Engineer: What is the target?

Analyst: It is a plasmid maintenance system killer protein, and the sequence considered here may be just one domain of it.

Engineer: And the site?

Analyst: A mostly helical surface that mixes hydrophobic and charged side chains. Nothing here comes from a binding experiment: structures and outcomes alike are computed predictions.

Engineer: The target sequence is MTKDKDKLYFRVEYDSGTKVVWGKAVERQLARLPAQICEKLQAWATDVRLIGIREARRRPGYHDEPLHGQRQGQRSVRLSRSYRAIYLEHESGTVLVEVIEVNKHGY

The starting binder is a nanobody, with the sequence QVQLVESGGGLVQPRGSLRLSCAASGFISSIKFISWYRQAPGKEREMVSTIFPDDDDTNYSDSVKGRFTISRDNAKNTVYLHMNSLKPEDTAVYYCNAFTRFGIPWGQGTQVTVSS

Predicted starting complex, target first:
Amino acid sequence: MTKDKDKLYFRVEYDSGTKVVWGKAVERQLARLPAQICEKLQAWATDVRLIGIREARRRPGYHDEPLHGQRQGQRSVRLSRSYRAIYLEHESGTVLVEVIEVNKHGY
Amino acid sequence: QVQLVESGGGLVQPRGSLRLSCAASGFISSIKFISWYRQAPGKEREMVSTIFPDDDDTNYSDSVKGRFTISRDNAKNTVYLHMNSLKPEDTAVYYCNAFTRFGIPWGQGTQVTVSS
């Protein structure tokens, strides 16, 4: 990867792409999770930053679903058989990841 | 880009001690946390210990609590894993890993062998 090309590419893409963010609580979760889950989150976040959340949702492996009830307005995206990320889309277009959790089995 | 280089592995007797180093270079400010993982033959990589550079918070797997200590030296951009009371089950390749804004680089690994 060339230094000049990557430097220019980062500056342009960072300013124009969809923002995907998470706070310290999610960072603490990631530090305790399998490395593969961290990699899956970053891969999904990269897709969202490059093509936007609407296009990322159309990718079949993500199984992106709206949540209901007390979680109305949130969505889940599948990171693996075992884990999912819960996120919301802010009015500004920023995607905020709120929590990583184990996939539900029907409680 | 962040590059990570581990060192300090070797052969050690049970109940011995060893210090591993993970030297970070490149875009250091992008690092959110640094972890040590290990992988024994035929097993998956498992988390050993993590340090968060912004507040020096740490955590450890249950299998190493009380025996291993993670620390860092800001001046050298280096994270250490101090391993004490080593057991044969600690035998593994130890990897350094950084969670950054832009990716999750791994070091090449350093072998730790604990044998009688």

How do they meet?

Analyst: Numbering runs sequentially along each chain, with no antibody scheme. The binder's CDR1 and CDR2 loops lie against the target stretch from Lys24 to Arg32. CDR3 reaches the target's Trp22, Leu30, Cys38, Glu39 and Gln42, while the framework covers Ala35.

Engineer: What does the binder swap p.Asp54Gly in CDR2 do?

Analyst: It is predicted to be deleterious. Asp54 forms a salt bridge with the target's Lys24, and with glycine the complex has no reliable placement. Losing the charge may be responsible, as may a floppier loop. The starting design stays.

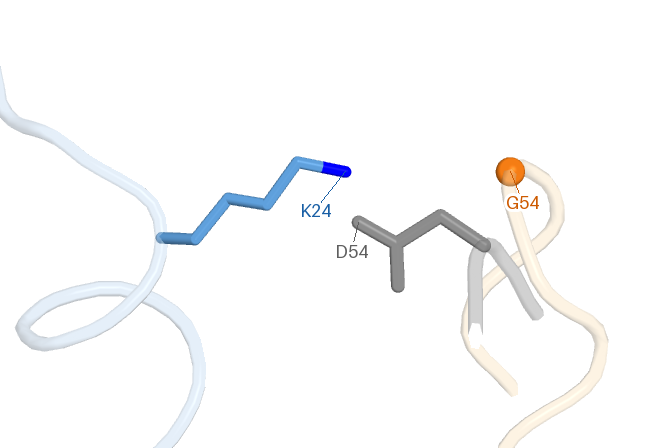
The swap p.Asp54Gly beside the target's Lys24, with the old side chain gray, the new one orange and target residues blue. Each close-up shows one of several predicted models, with close polar atoms joined by dashes; a bond that most other predictions lack is treated as absent in the text.

Engineer: What about p.Gly103Asn in CDR3?

Analyst: This one is predicted to be beneficial, and it becomes the best design so far. Glycine and asparagine both only graze the target's Gln42, so the contacts do not explain the gain. Replacing a flexible glycine might steady the loop.

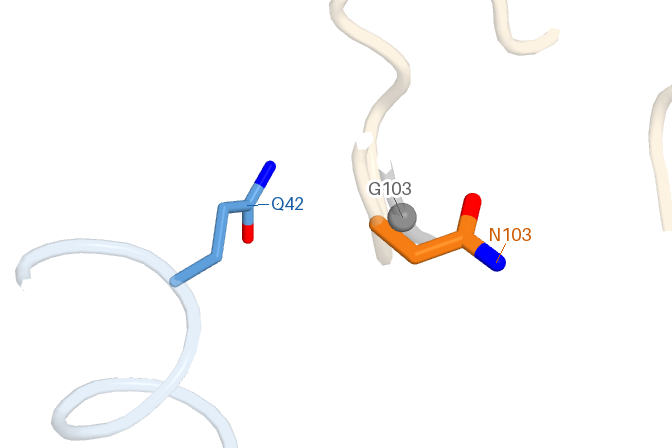
The swap p.Gly103Asn near the target's Gln42.

Engineer: And p.Phe52Leu in CDR2, on top of that?

Analyst: The prediction is beneficial, so Leu52 is carried forward with Asn103. Like phenylalanine, leucine rests against the target's Glu27, Arg28 and Ala31. The binder's Phe33 loses touch with Glu27, but its Tyr37 and Thr50 gain hydrogen bonds to the target backbone at Ala35 and Ala31, respectively. A somewhat smaller hydrophobic side chain may let the binder settle closer.

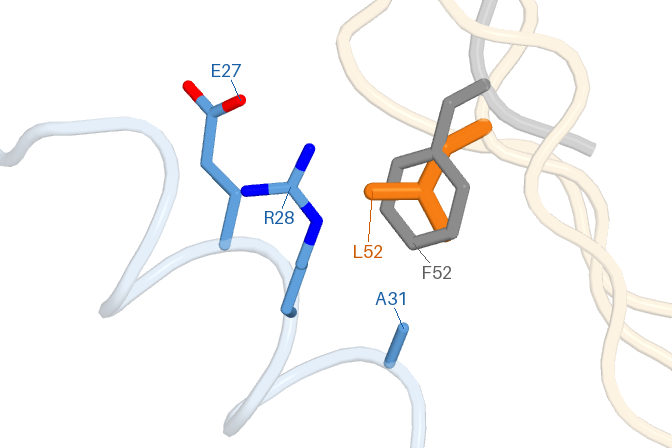
The swap p.Phe52Leu with the target's Glu27, Arg28 and Ala31.

Engineer: How does p.Leu52Arg fare?

Analyst: It is predicted to be strongly deleterious. Leucine's fit against the target's Glu27, Arg28 and Ala31 gives way to an uncertain binding arrangement. Arginine could in principle pair with Glu27, but it probably brings too long and charged a group next to Ala31 and the positive Arg28.

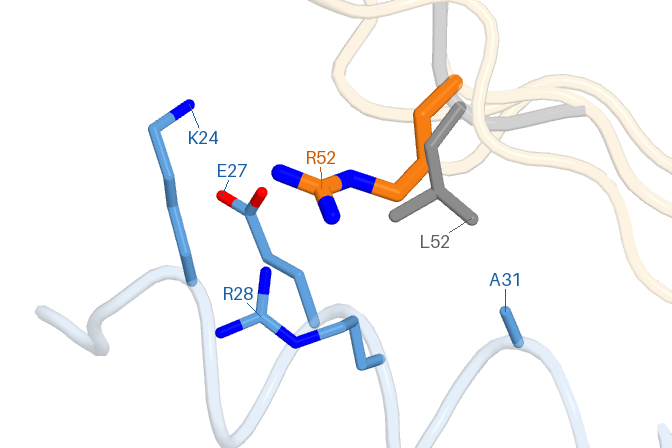
The swap p.Leu52Arg with the target's Lys24, Glu27, Arg28 and Ala31.

Engineer: What about the opposite charge, p.Leu52Asp?

Analyst: That too is predicted to be strongly deleterious, with no dependable docking, even though the target's Arg28 offers a partner. Since both charges fare badly, the position seems to need nonpolar contact with Ala31 and the hydrocarbon stems of Glu27 and Arg28. Leu52 stays.

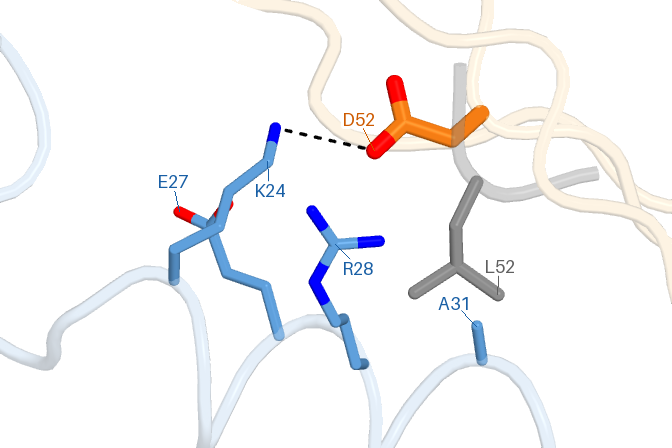
The swap p.Leu52Asp with the target's Lys24, Glu27, Arg28 and Ala31.

Engineer: What happens with p.Phe99Trp in CDR3?

Analyst: A strongly deleterious effect is predicted. Phe99 nestles among the target's Trp22, Leu30, Cys38 and Gln42, whereas the tryptophan variant cannot be placed with confidence. This largely hydrophobic patch may have room for a phenyl ring but not for the larger indole, so Phe99 is kept.

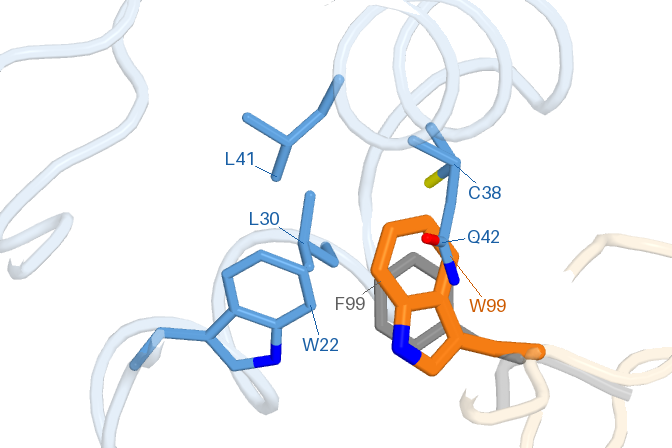
The swap p.Phe99Trp among the target's Trp22, Leu30, Cys38, Leu41 and Gln42.

Engineer: And p.Phe33Glu in CDR1?

Analyst: It is predicted to be strongly deleterious and is set aside. Phe33 covers the target's Leu30 and Ala31, and with glutamate no clear binding mode emerges. A carboxylate is costly to bury against such nonpolar residues, and the target's nearby Glu27 could repel it.

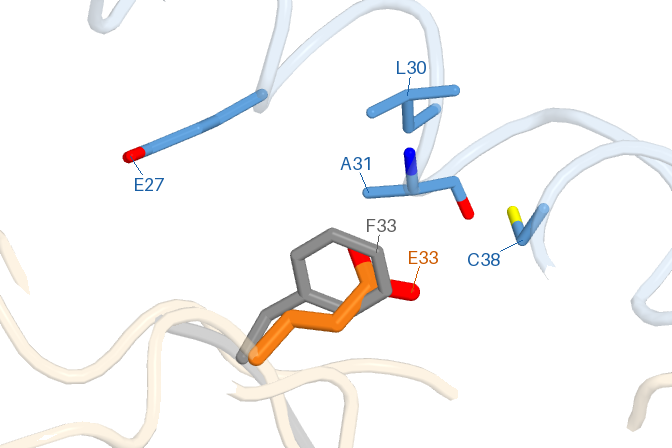
The swap p.Phe33Glu, with the variant laid onto the earlier design's pose, near the target's Glu27, Leu30, Ala31 and Cys38.

Engineer: What does p.Asn103Gln do in CDR3?

Analyst: This swap is predicted to be deleterious, so Asn103 remains. Glutamine, like asparagine, just brushes the target's Gln42. The binder's Arg101 gains a backbone hydrogen bond to Gln42, and its Phe102 meets the target's Arg49. However, the binder's Leu52 and Asp54 lose contact with the target's Glu27 and Lys24, respectively. The longer side chain may shift the binder toward CDR3 at the expense of CDR2.

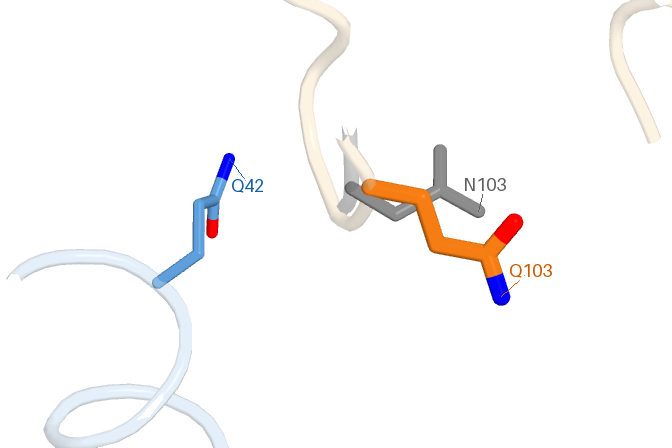
The swap p.Asn103Gln near the target's Gln42.

Engineer: How about p.Phe33Thr + p.Leu52Ile, in CDR1 and CDR2?

Analyst: Together they are predicted to be strongly deleterious, and neither is kept. The original residues both touch the target's Ala31, with Phe33 extending to Leu30 and Leu52 to Glu27 and Arg28. The variant has no trustworthy orientation. Threonine gives up the ring and isoleucine branches closer to the backbone, but their effects cannot be separated.

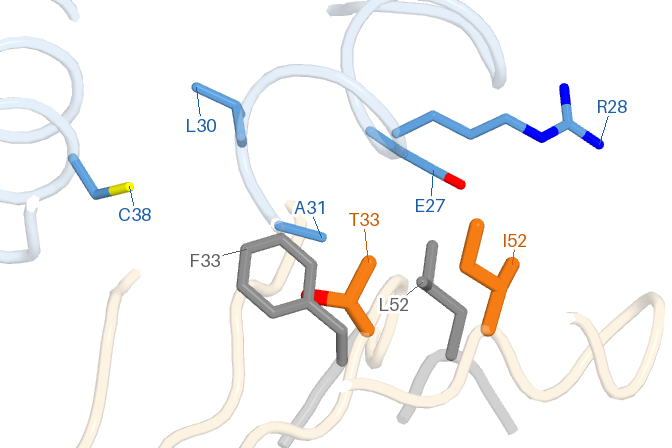
The swaps p.Phe33Thr + p.Leu52Ile with the target's Glu27, Arg28, Leu30, Ala31 and Cys38.

Engineer: And p.Phe33Leu by itself?

Analyst: Strongly deleterious is again the prediction. Where phenylalanine lies over the target's Leu30 and Ala31, leucine leaves the docking unresolved. Hydrophobicity alone seems insufficient, and the size or flat face of the ring probably matters.

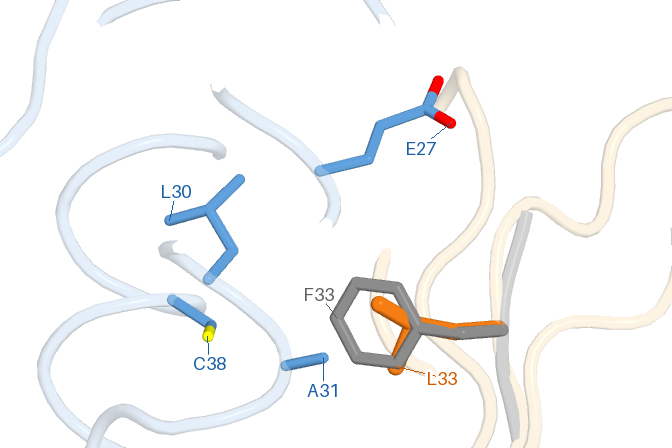
The swap p.Phe33Leu, with the variant laid onto the earlier design's pose, near the target's Glu27, Leu30, Ala31 and Cys38.

Engineer: What comes of p.Asn97Trp + p.Ile104Lys, both in CDR3?

Analyst: The pair is predicted to be strongly deleterious and is dropped. Asn97 hardly reaches the target's Ala35, while tryptophan presses against both Ala35 and Cys38. Lys104 keeps isoleucine's contacts with the target's Glu39 and Gln42, but loses Cys38 and shows no salt bridge to Glu39. The binder's Asp54 also loses contact with the target's Lys24. Added bulk or added charge could be unsettling the fit, and neither is isolated here.

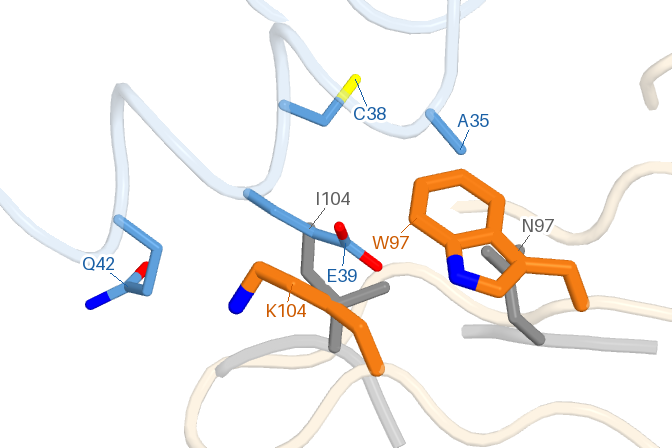
The swaps p.Asn97Trp + p.Ile104Lys with the target's Ala35, Cys38, Glu39 and Gln42.

Engineer: What about p.Ile28Thr in CDR1 with a CDR3 swap, that is, p.Ile28Thr + p.Ile104Val?

Analyst: This variant is predicted to be strongly beneficial and becomes the best design so far. The binder's position 28 makes no lasting target contact before or after. Val104 meets the target's Cys38, Glu39 and Gln42 just as isoleucine does, and the binder's Leu52 loses contact with the target's Glu27. These contacts do not account for so large a gain. Valine may fit more comfortably, or threonine may suit the CDR1 loop better, but neither can take sole credit.

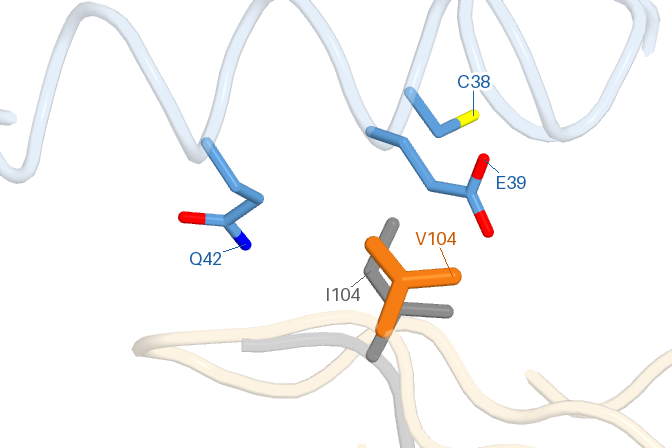
The swap p.Ile104Val with the target's Cys38, Glu39 and Gln42.

Engineer: What is the effect of p.Arg101Leu in CDR3?

Analyst: It is predicted to be neutral, so Arg101 stays. Either side chain only skims the target's Trp22, Gln42 and Arg49. That peripheral position probably explains why exchanging a charge for a hydrophobic group matters so little.

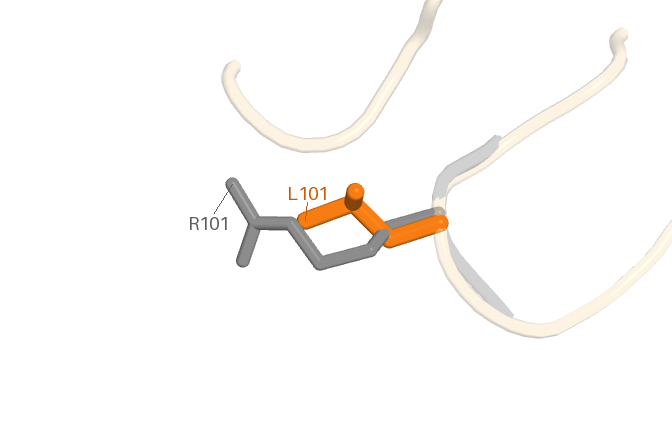
The swap p.Arg101Leu, with no target residue close enough to be drawn.

Engineer: And p.Lys32Arg + p.Leu52Pro, in CDR1 and CDR2?

Analyst: The combination is predicted to be deleterious and is not adopted. The binder's new Arg32 keeps lysine's contact with the target's Glu27 and adds a salt bridge to it. Pro52, though, lacks leucine's steady contact with the target's Arg28 and Ala31, and the binder's Asp55 loses its salt bridge to Arg28. Proline may distort CDR2 enough to outweigh the new charge pair, although neither swap is seen alone.

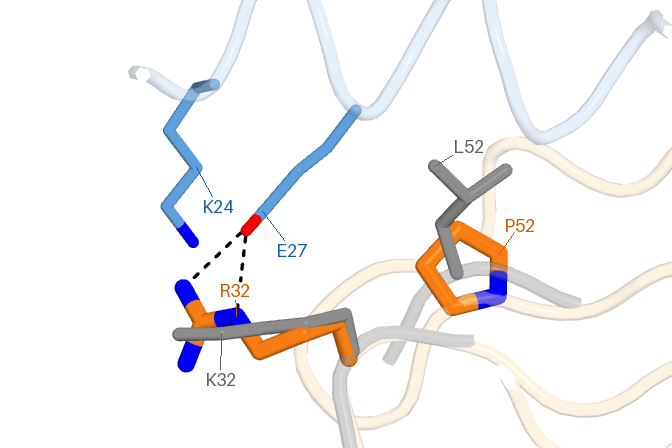
The swaps p.Lys32Arg + p.Leu52Pro, with the old binder laid onto the new pose, near the target's Lys24 and Glu27.

Engineer: How does p.Phe33Val fare?

Analyst: It is predicted to be strongly deleterious, leaving Phe33 in place. Valine keeps the target's Ala31 and picks up Glu27, but no longer reaches Leu30. The binder's Phe99 gains contact with the target's Leu41, while its Leu52 comes off Ala31 and its Asp54 moves near the like-charged Glu27. The interface seems to rearrange around the space the ring leaves, which fits the poor showing of every replacement tried here.

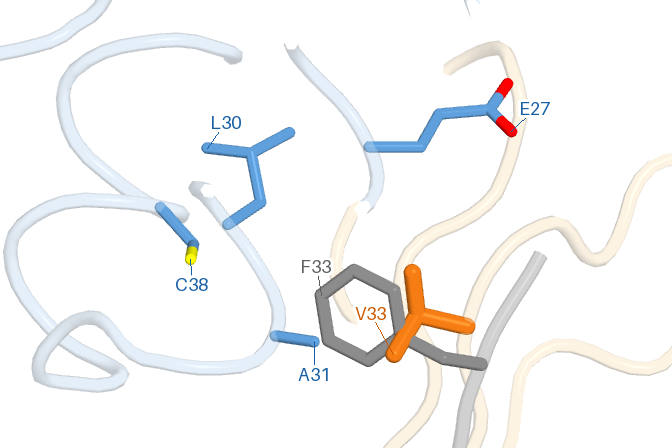
The swap p.Phe33Val with the target's Glu27, Leu30, Ala31 and Cys38.

Engineer: What about p.Leu52Trp + p.Asn103Gly, in CDR2 and CDR3?

Analyst: These are predicted to be strongly deleterious together. Leu52 lies against the target's Arg28 and Ala31 and Asn103 lightly touches Gln42, but the variant finds no convincing placement. The starting design docks with Gly103, which makes crowding by tryptophan a reasonable suspicion, though the pair cannot establish it.

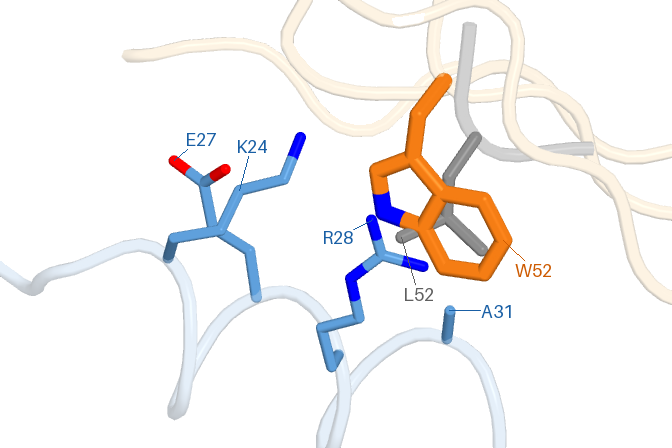
The swap p.Leu52Trp with the target's Lys24, Glu27, Arg28 and Ala31.

Engineer: Which design is best overall?

Analyst: The one carrying p.Ile28Thr + p.Phe52Leu + p.Gly103Asn + p.Ile104Val. It is predicted to be far better than the start, and its interface is modelled with confidence. Its sequence is QVQLVESGGGLVQPRGSLRLSCAASGFTSSIKFISWYRQAPGKEREMVSTILPDDDDTNYSDSVKGRFTISRDNAKNTVYLHMNSLKPEDTAVYYCNAFTRFNVPWGQGTQVTVSS

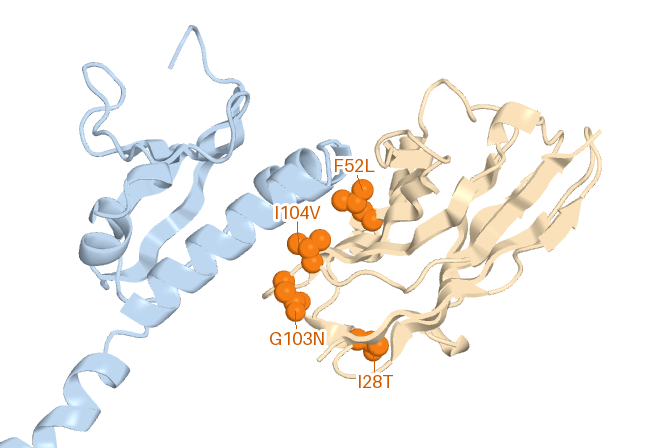
The whole final complex, with the target pale blue, the binder pale orange and the side chains that differ from the start as orange spheres.

Engineer: So what does this target want from a binder?

Analyst: The predictions favor a closely fitted hydrophobic center. That means phenylalanine at binder position 33 over the target's Leu30 and Ala31, phenylalanine at 99 among Trp22, Leu30, Cys38 and Gln42, and leucine at 52 against Arg28 and Ala31. Valine at 104 sits by the target's Cys38, Glu39 and Gln42, though its benefit is seen only together with Thr28.

Around that center, the binder's acidic Asp54 and Asp55 pair with the target's Lys24 and Arg28. The binder's Tyr37 and Thr50 hydrogen-bond to the target backbone, its Trp106 to Glu39, and its Thr100 to Gln42 through a backbone bond. Asparagine is preferred to glycine or glutamine at binder position 103, while 101 accepts arginine or leucine.

The predictions weigh against charge at binder positions 33 and 52, smaller side chains at 33, tryptophan at 99 and glycine at 54. They also disfavor variants that gain contacts elsewhere while loosening CDR2's hold on the target's Lys24 and Arg28.